Designing a nanobody against a copper chaperone

How does a binder grip a surface where acidic and basic side chains sit close together, among small nonpolar patches and the exposed backbone of a strand? This site on a copper chaperone poses that problem, since every polar group that gets covered gives up water and needs something in return. Nothing here is measured: both the structures and the outcomes are computed predictions.

Target sequence: MIVFNVHDMTCGHCAGLINKAVHDIDPAARVEIDLTTHRVTIASATAEAGELRQAIQEAGYTPEVVS

Starting nanobody: EVQLVESGGGLVKPGGSLRLSCAASGFTVSDVMMFWFRQAPGKEREFVSAIDDDGTTLYADSVKGRFTISRDNAKNSLYLQMNSLRAEDTAVYYCVTHLLDGDILRQYWGQGTLVTVSS

The predicted pose of the binder on its target:
Amino acid sequence: MIVFNVHDMTCGHCAGLINKAVHDIDPAARVEIDLTTHRVTIASATAEAGELRQAIQEAGYTPEVVS
Amino acid sequence: EVQLVESGGGLVKPGGSLRLSCAASGFTVSDVMMFWFRQAPGKEREFVSAIDDDGTTLYADSVKGRFTISRDNAKNSLYLQMNSLRAEDTAVYYCVTHLLDGDILRQYWGQGTLVTVSS
């Protein structure tokens, strides 16, 4: 379970883009995104936090690893 | 109310074909990324294919060249054309998407449709 805080994720479109970016890395990932807390929670058997962080950054957002 | 209803599963011989359908309601399929997943008995869920809102398609390596994902926006439906079926394709196939429920983007799964590939 990998958790990011993404403060610049402010709307549903943003959540959709981050979800797409994560699934480009691991199409089987389970993703939950909470717009009120700015949290992105990812369960992936194959992707590492660094890969996911880079994917979110490349989508145009600023992820901070929480756990 | 969000619903995903899969159909088209059945028994088919190796080398045969099936077309799976997923009728969606409560959202527009062309607005979101849509997925097919499958789960074989005793195994974890496995990604099969996806189509995103701009029409870009993704496939697991194990199905490339044999399976084709598509959608029909007029019918608000997702499809999976499965050709050259093999015993290892036997699984329950699920239609999956992510939708906002209030401020939380959540994963939604259909009930599944069983595909059995057996001689």
């Amino acid at each position: 379970m990998i958790v990011f805080n993404v403060h610049d994720m402010t709307c549903g479109h943003c959540a959709g883009l981050i979800n797409k970016a994560v699934h480009d890395i691991d199409p089987a990932a389970r993703v939950e995104i909470d717009l009120t807390t700015h949290r992105v929670t990812i369960a992936s058997a194959t992707a590492e936090a660094g890969e996911l962080r880079q994917a979110i950054q490349e989508a145009g957002y600023t992820p901070e690893v929480v756990s | 109310e969000v619903q995903l209803v899969e159909s088209g599963g059945g028994l088919v011989k190796p080398g045969g074909s099936l077309r799976l359908s997923c009728a969606a309601s409560g959202f527009t399929v062309s607005d979101v990324m849509m997925f097919w997943f499958r789960q074989a008995p005793g195994k974890e869920r496995e990604f099969v294919s996806a189509i995103d809102d701009d029409g870009t398609t993704l496939y697991a390596d194990s199905v490339k060249g044999r399976f084709t994902i598509s959608r029909d926006n007029a019918k608000n439906s997702l499809y999976l054309q499965m050709n050259s079926l093999r015993a290892e394709d036997t699984a329950v196939y699920y239609c999956v998407t992510h939708l906002l429920d209030g401020d939380i983007l959540r994963q939604y799964w259909g009930q599944g449709t069983l595909v059995t590939v057996s001689s």

Residues are numbered sequentially along each chain, not by an antibody scheme. Every edit is made in the binder, and each design is compared with the baseline, the best design so far.

Leu100, in the binder's CDR3 loop, rests against target Gly12. Would Leu100→Trp outcompete the baseline? No, it is predicted to lose. The binder cannot be placed reliably, so contacts offer no explanation, though the indole may be too bulky.

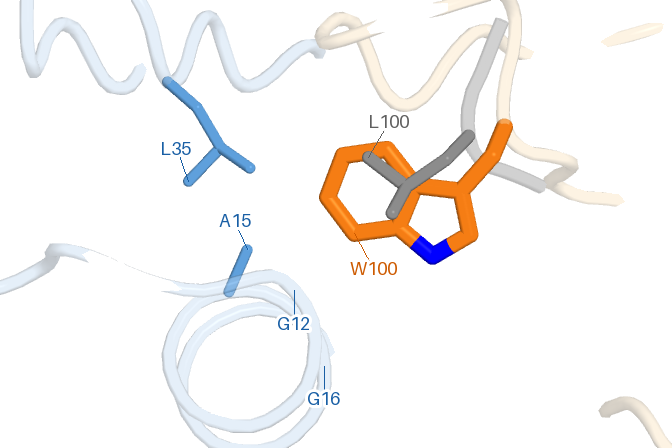
Leu100→Trp near target Gly12, Ala15 and Leu35, with the old side chain gray, the new one orange and target residues blue. Throughout, dashed lines are the polar contacts of just the one model drawn; only those that persist from model to model count as bonds in the text.

Leu100→Phe puts a smaller ring in place of the same leucine beside target Gly12. True or false: this makes a weaker binder? False; predicted binding barely shifts. Phenylalanine reaches target Ala15 and Leu35 as well as Gly12, apparently to no net benefit, and leucine stays.

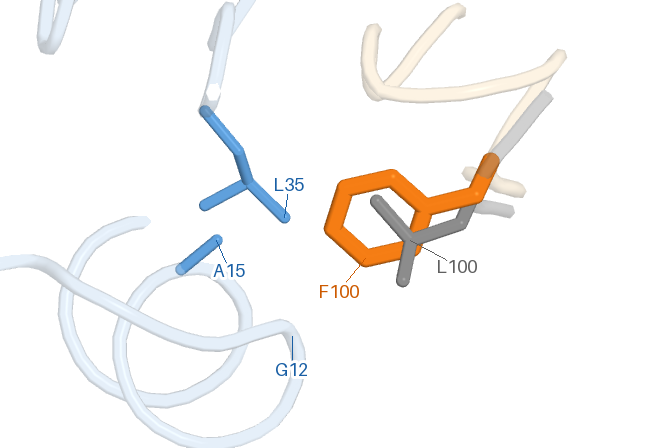
Leu100→Phe with target Gly12, Ala15 and Leu35.

Gln107 in CDR3 only grazes target Ala29 and Arg30. Is Gln107→Glu predicted to improve on the baseline? Yes, greatly. Glu107 forms a salt bridge with target Arg30, and binder Arg45 now settles against that arginine too. The new negative charge probably eases the repulsion between these positive side chains. This design becomes the baseline.

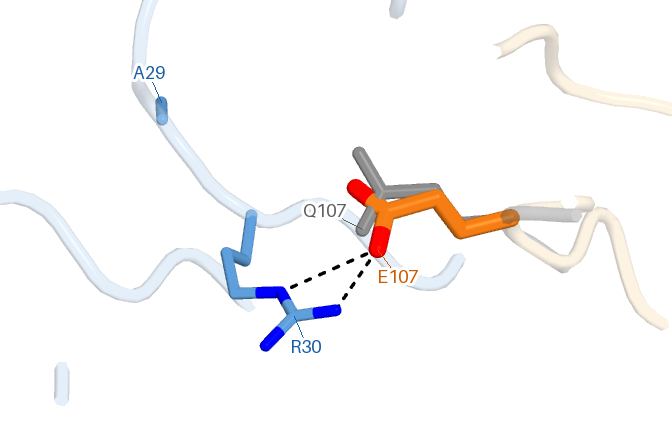
Gln107→Glu with target Ala29 and Arg30.

Asp52 in CDR2 lies against target Lys20 and forms a salt bridge with it, but also sits near the like charge of target Asp24. Does Asp52→Gln weaken binding? Yes, the predicted loss is large. Glutamine hydrogen-bonds to Asp24 but gives up Lys20, and binder His98 loses touch with target Asn19. In this baseline, the salt bridge seems worth more than relief from repulsion.

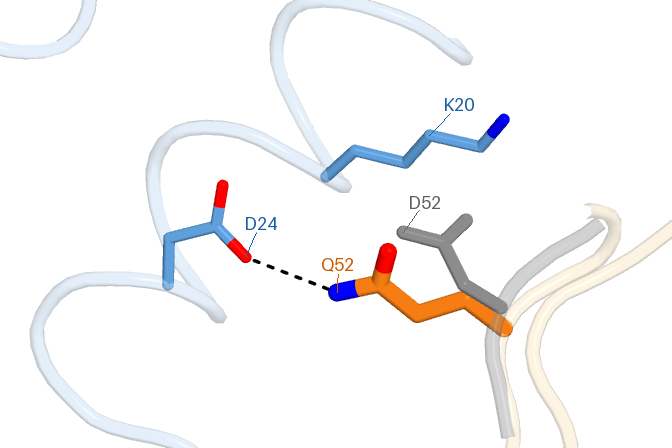
Asp52→Gln with target Lys20 and Asp24.

Phe35 in CDR1 leans on target His23, and binder Leu100 on target Gly12. Up, down, or flat: binding after Phe35→Leu with Leu100→Val? Far down, by prediction. Val100 still meets Gly12 and binder Leu105 gains target Ala15, but Leu35 hardly reaches His23. Losing the aromatic contact is a plausible cause, although either edit could be responsible.

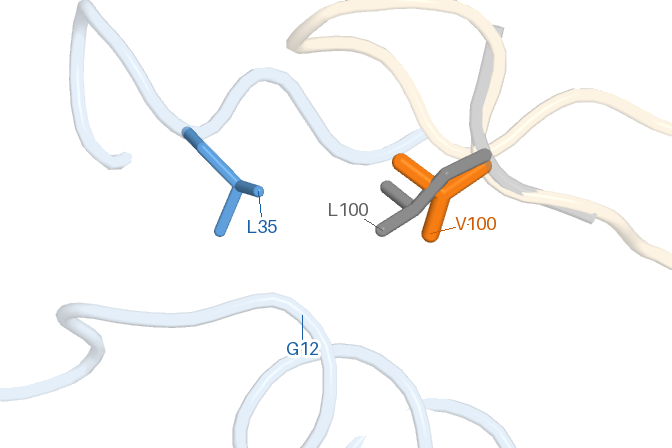
Leu100→Val with target Gly12 and Leu35.

In CDR3, Ile104 lies across target Glu32 and Asp34, while its neighbor Leu105 touches target Asn19 and Ile33 and shares a backbone hydrogen bond with the latter. Would Ile104→His with Leu105→Arg outcompete the baseline? No, it is expected to lose badly. No dependable bound arrangement emerges, perhaps because polar replacements disrupt the packing along the target strand.

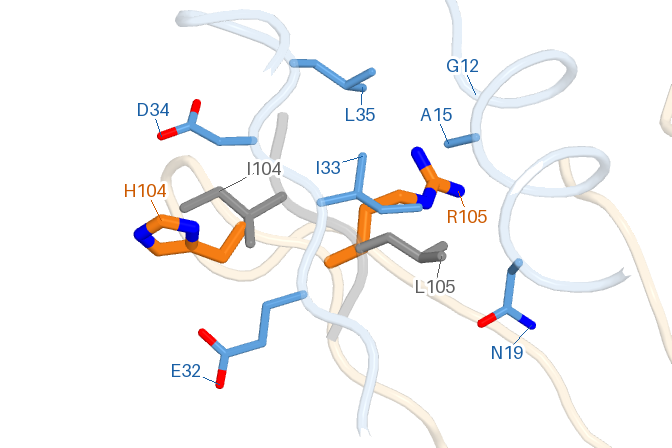
Ile104→His and Leu105→Arg with target Asn19, Glu32, Ile33 and Asp34.

Binder Asp52 pairs with target Lys20, and His98 in CDR3 touches target Asn19. True or false: Asp52→Ser with His98→Tyr makes a weaker binder? True, much weaker in the prediction, and its position on the target is uncertain. Removing the charge that pairs with Lys20 may contribute, but this design cannot separate the edits.

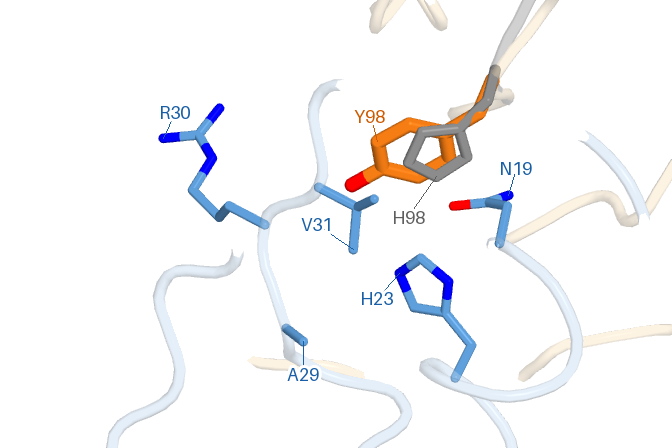
His98→Tyr, overlaid on the earlier design's pose, with target Asn19, His23 and Val31.

Leu100→His places a polar ring where the binder's leucine meets target Gly12. Is it predicted to be an improvement? No, it is a long step backward, with no trustworthy model of the complex. Since phenylalanine is tolerated here, polarity is a likelier problem than ring shape.

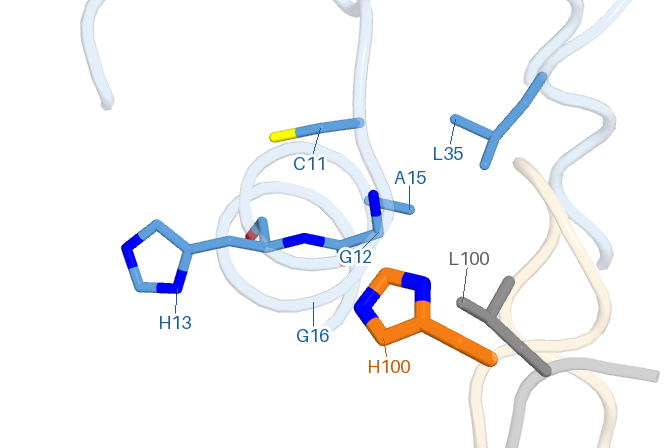
Leu100→His, overlaid on the earlier design's pose, with target Gly12, Ala15 and Leu35.

Asp103 in CDR3 bonds backbone to backbone with target Leu35, and binder Leu105 sits against target Asn19 and Ile33. Does Asp103→Gly with Leu105→Met weaken binding? Yes, computed binding falls sharply. The backbone bonds survive and Met105 even adds target Ala15, so the contacts do not explain the loss. Both new residues are more flexible, which might make the loop costlier to hold in place.

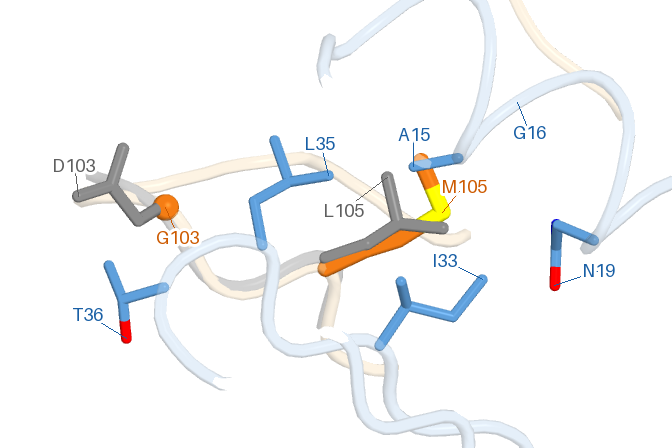
Asp103→Gly and Leu105→Met with target Ala15, Asn19, Ile33 and Leu35.

The ring of binder His98 rests on target Asn19. Up, down, or flat: binding after His98→Gln? Down, and steeply, as modelled. Glutamine hydrogen-bonds to Asn19, but a bond that water could also supply may be a poor trade for a ring's packing.

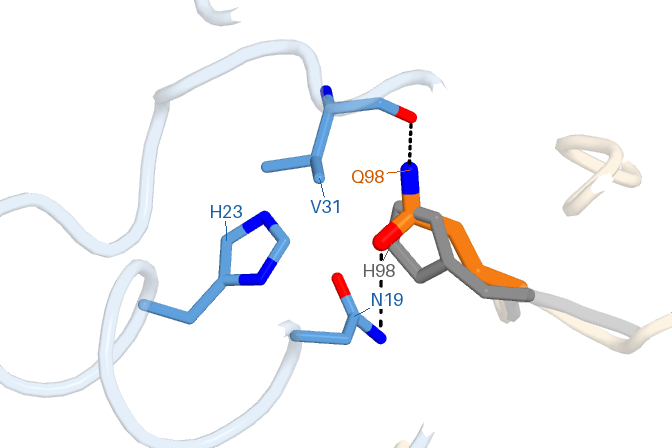
His98→Gln with target Asn19, His23 and Val31.

Leu105→Ile swaps the binder residue contacting target Asn19 and Ile33 for its isomer. Would this design outcompete the baseline? No, it is predicted to fall far behind, and no clear binding pose is found. Isoleucine is similarly hydrophobic but branches closer to the backbone, which suggests that shape matters here.

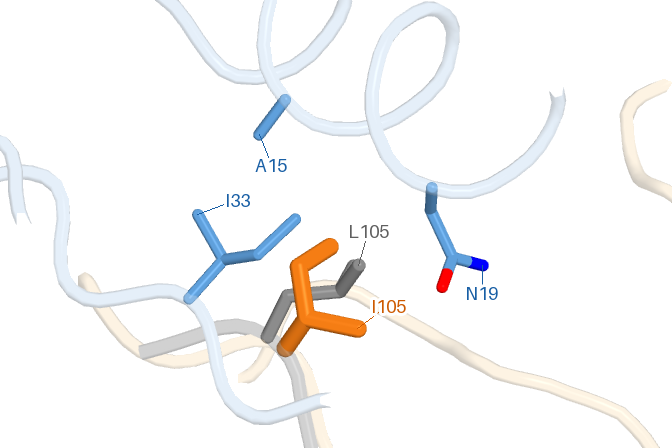
Leu105→Ile with target Ala15, Asn19 and Ile33.

Leu58 in CDR2 just brushes target His23 and Pro27, while binder His98 contacts target Asn19. True or false: Leu58→Arg with His98→Tyr makes a weaker binder? False, it is predicted to become a much stronger one. Arg58 forms a salt bridge with target Asp24 and hydrogen-bonds to the backbone of target His23. Tyr98 fits against target Asn19, His23 and Val31 and hydrogen-bonds to the target backbone at Ala29 and Val31.

Elsewhere, binder Met33 gains target Asn19 and Lys20, and binder Leu105 gains target Ala15, although Asp52 loses its salt bridge. Both edits plausibly help, one by matching a charge and the other by spanning helix and strand. They join Glu107 in the new baseline.

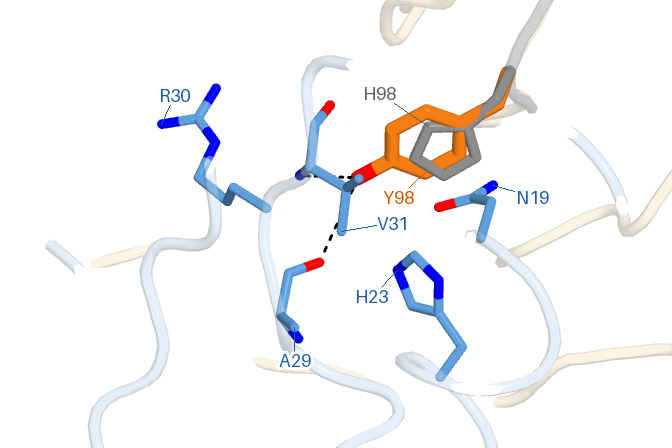
His98→Tyr with target Asn19, His23, Ala29 and Val31.

Met33 in CDR1 now covers target Asn19, Lys20 and His23, and binder Leu105 covers target Ala15, Asn19 and Ile33. Is Met33→Ser with Leu105→His predicted to be an improvement? No, it is a major setback, and the binder's placement becomes unreliable. Lost hydrophobic packing at either position is a reasonable guess.

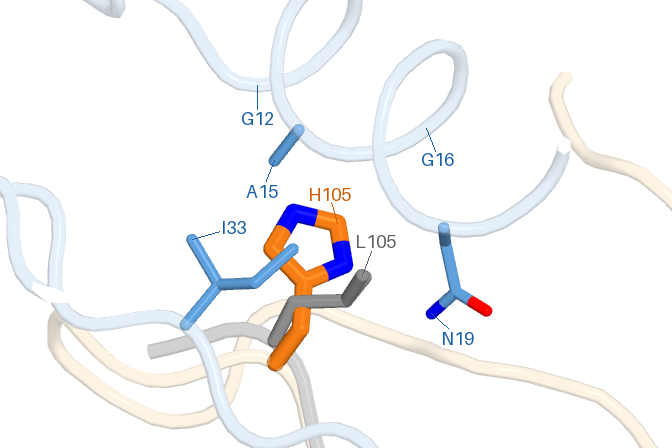
Leu105→His with target Ala15, Asn19 and Ile33.

Binder Tyr98 stretches from target Asn19 and His23 to the target backbone at Ala29 and Val31. Does Tyr98→Pro weaken binding? Yes, severely, according to the prediction. Proline keeps only Asn19, and other contacts go too, including binder Leu105 against target Ile33 and a salt bridge from binder Asp53 to target Lys20. Proline lacks tyrosine's reach and may also distort the loop.

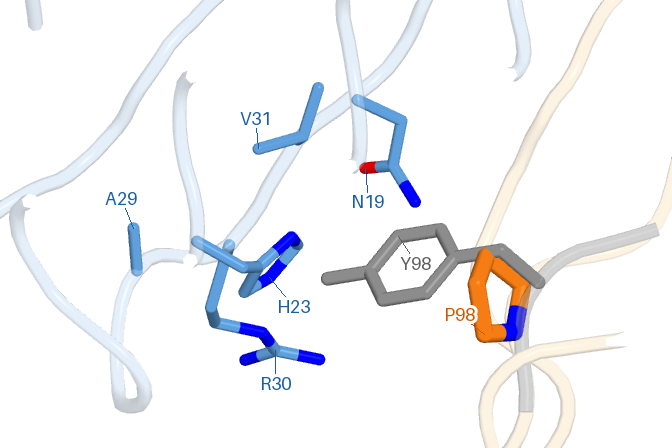
Tyr98→Pro with target Asn19, His23, Ala29 and Val31.

Binder Asp103 holds its backbone bond to target Leu35 and hydrogen-bonds to target Thr36. Up, down, or flat: binding after Asp103→Glu? Flat, as computed. Glutamate keeps the backbone bond and simply rests against Thr36, so the hydrogen bond to that threonine appears dispensable. Aspartate stays in the baseline.

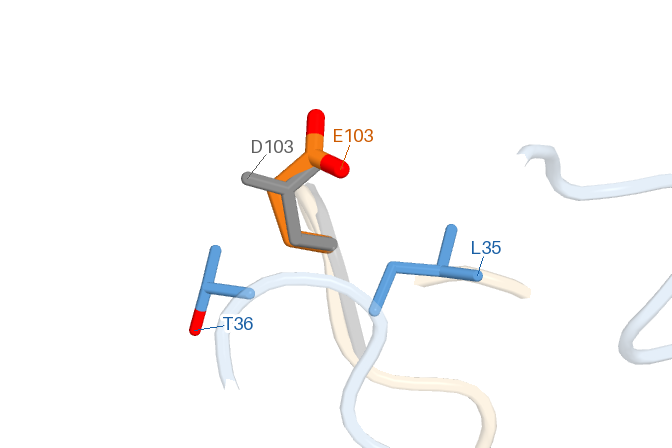
Asp103→Glu with target Leu35 and Thr36.

Binder Asp52 still touches target Lys20 and lies near target Asp24. Would Asp52→Ser outcompete the baseline? Plausibly not; their predicted binding looks evenly matched, and Asp52 is retained. Serine scarcely reaches Lys20, but in this baseline binder Asp53 and Asp54 supply the salt bridges to it, probably leaving little to lose. Only Arg58 distinguishes this design from the much poorer one that combined Ser52 with Tyr98, which points to a substantial contribution from the arginine.

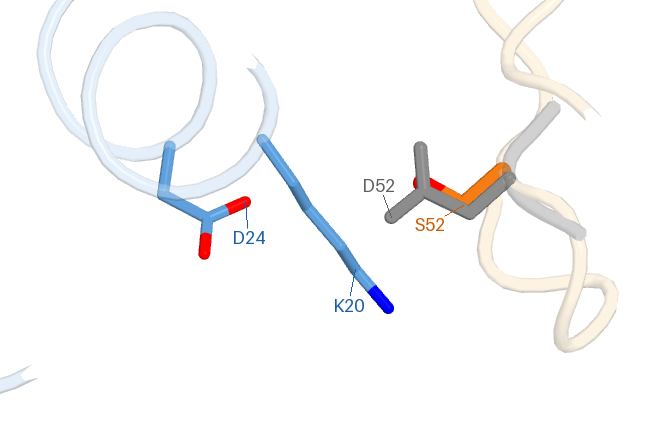
Asp52→Ser with target Lys20 and Asp24.

Tyr98→Asp puts a short acid in place of the binder ring that lies on target Asn19, His23 and Val31. True or false: this makes a weaker binder? True, it is expected to bind more weakly. Aspartate touches and hydrogen-bonds to Asn19 but loses tyrosine's other partners, and binder Leu105 no longer presses on target Ile33. Engaging Asn19 alone seems an inadequate substitute.

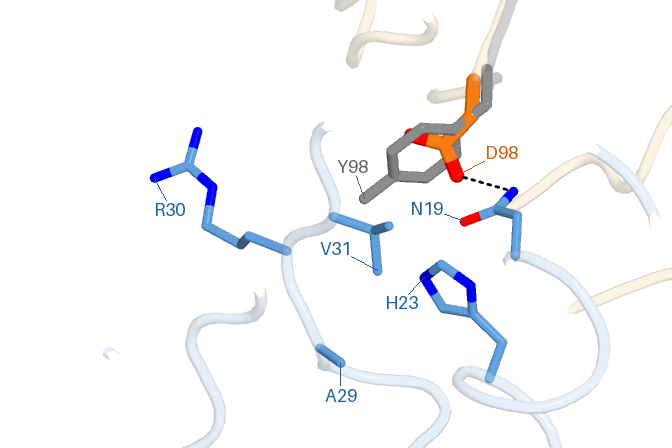
Tyr98→Asp with target Asn19, His23, Ala29 and Val31.

The best design overall carries Leu58→Arg, His98→Tyr and Gln107→Glu. It is predicted to bind far better than the starting nanobody, and its interface is modelled with confidence.

Final sequence: EVQLVESGGGLVKPGGSLRLSCAASGFTVSDVMMFWFRQAPGKEREFVSAIDDDGTTRYADSVKGRFTISRDNAKNSLYLQMNSLRAEDTAVYYCVTYLLDGDILREYWGQGTLVTVSS

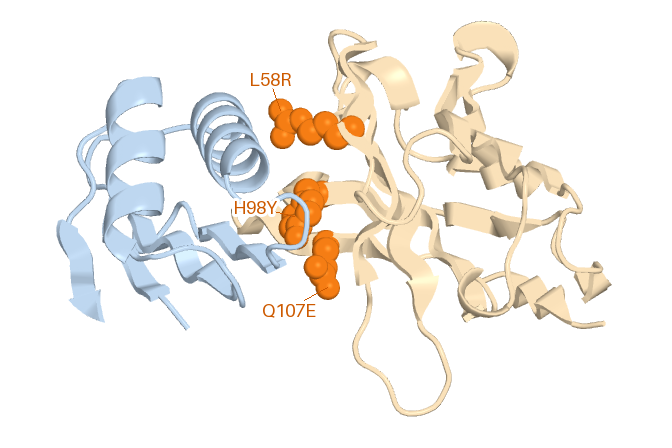
The final complex, with the target pale blue, the binder pale orange and the side chains that differ from the start as orange spheres.

What does this target want from a binder? The predictions favor opposite charges facing its own: binder Glu107 for target Arg30, and binder Arg58 for target Asp24. The modelled interface also pairs CDR2 acids with target Lys20 and binder Arg106 with target Glu32. At binder position 98 they favor tyrosine, which both covers the target helix and reaches backbone groups beyond it. At 105 they favor leucine, within a stretch of CDR3 that bonds to the target backbone at Ile33 and Leu35. Binder Met33 and Phe35 around target His23 look worth keeping, though each is changed only alongside another edit.

The predictions leave room in the binder for phenylalanine at 100, glutamate at 103 and, with Arg58 and Tyr98 present, serine at 52. They disfavor tryptophan or histidine at 100, glutamine, proline or aspartate at 98, even an isomer of leucine at 105, and trading a working salt bridge for a neutral hydrogen bond.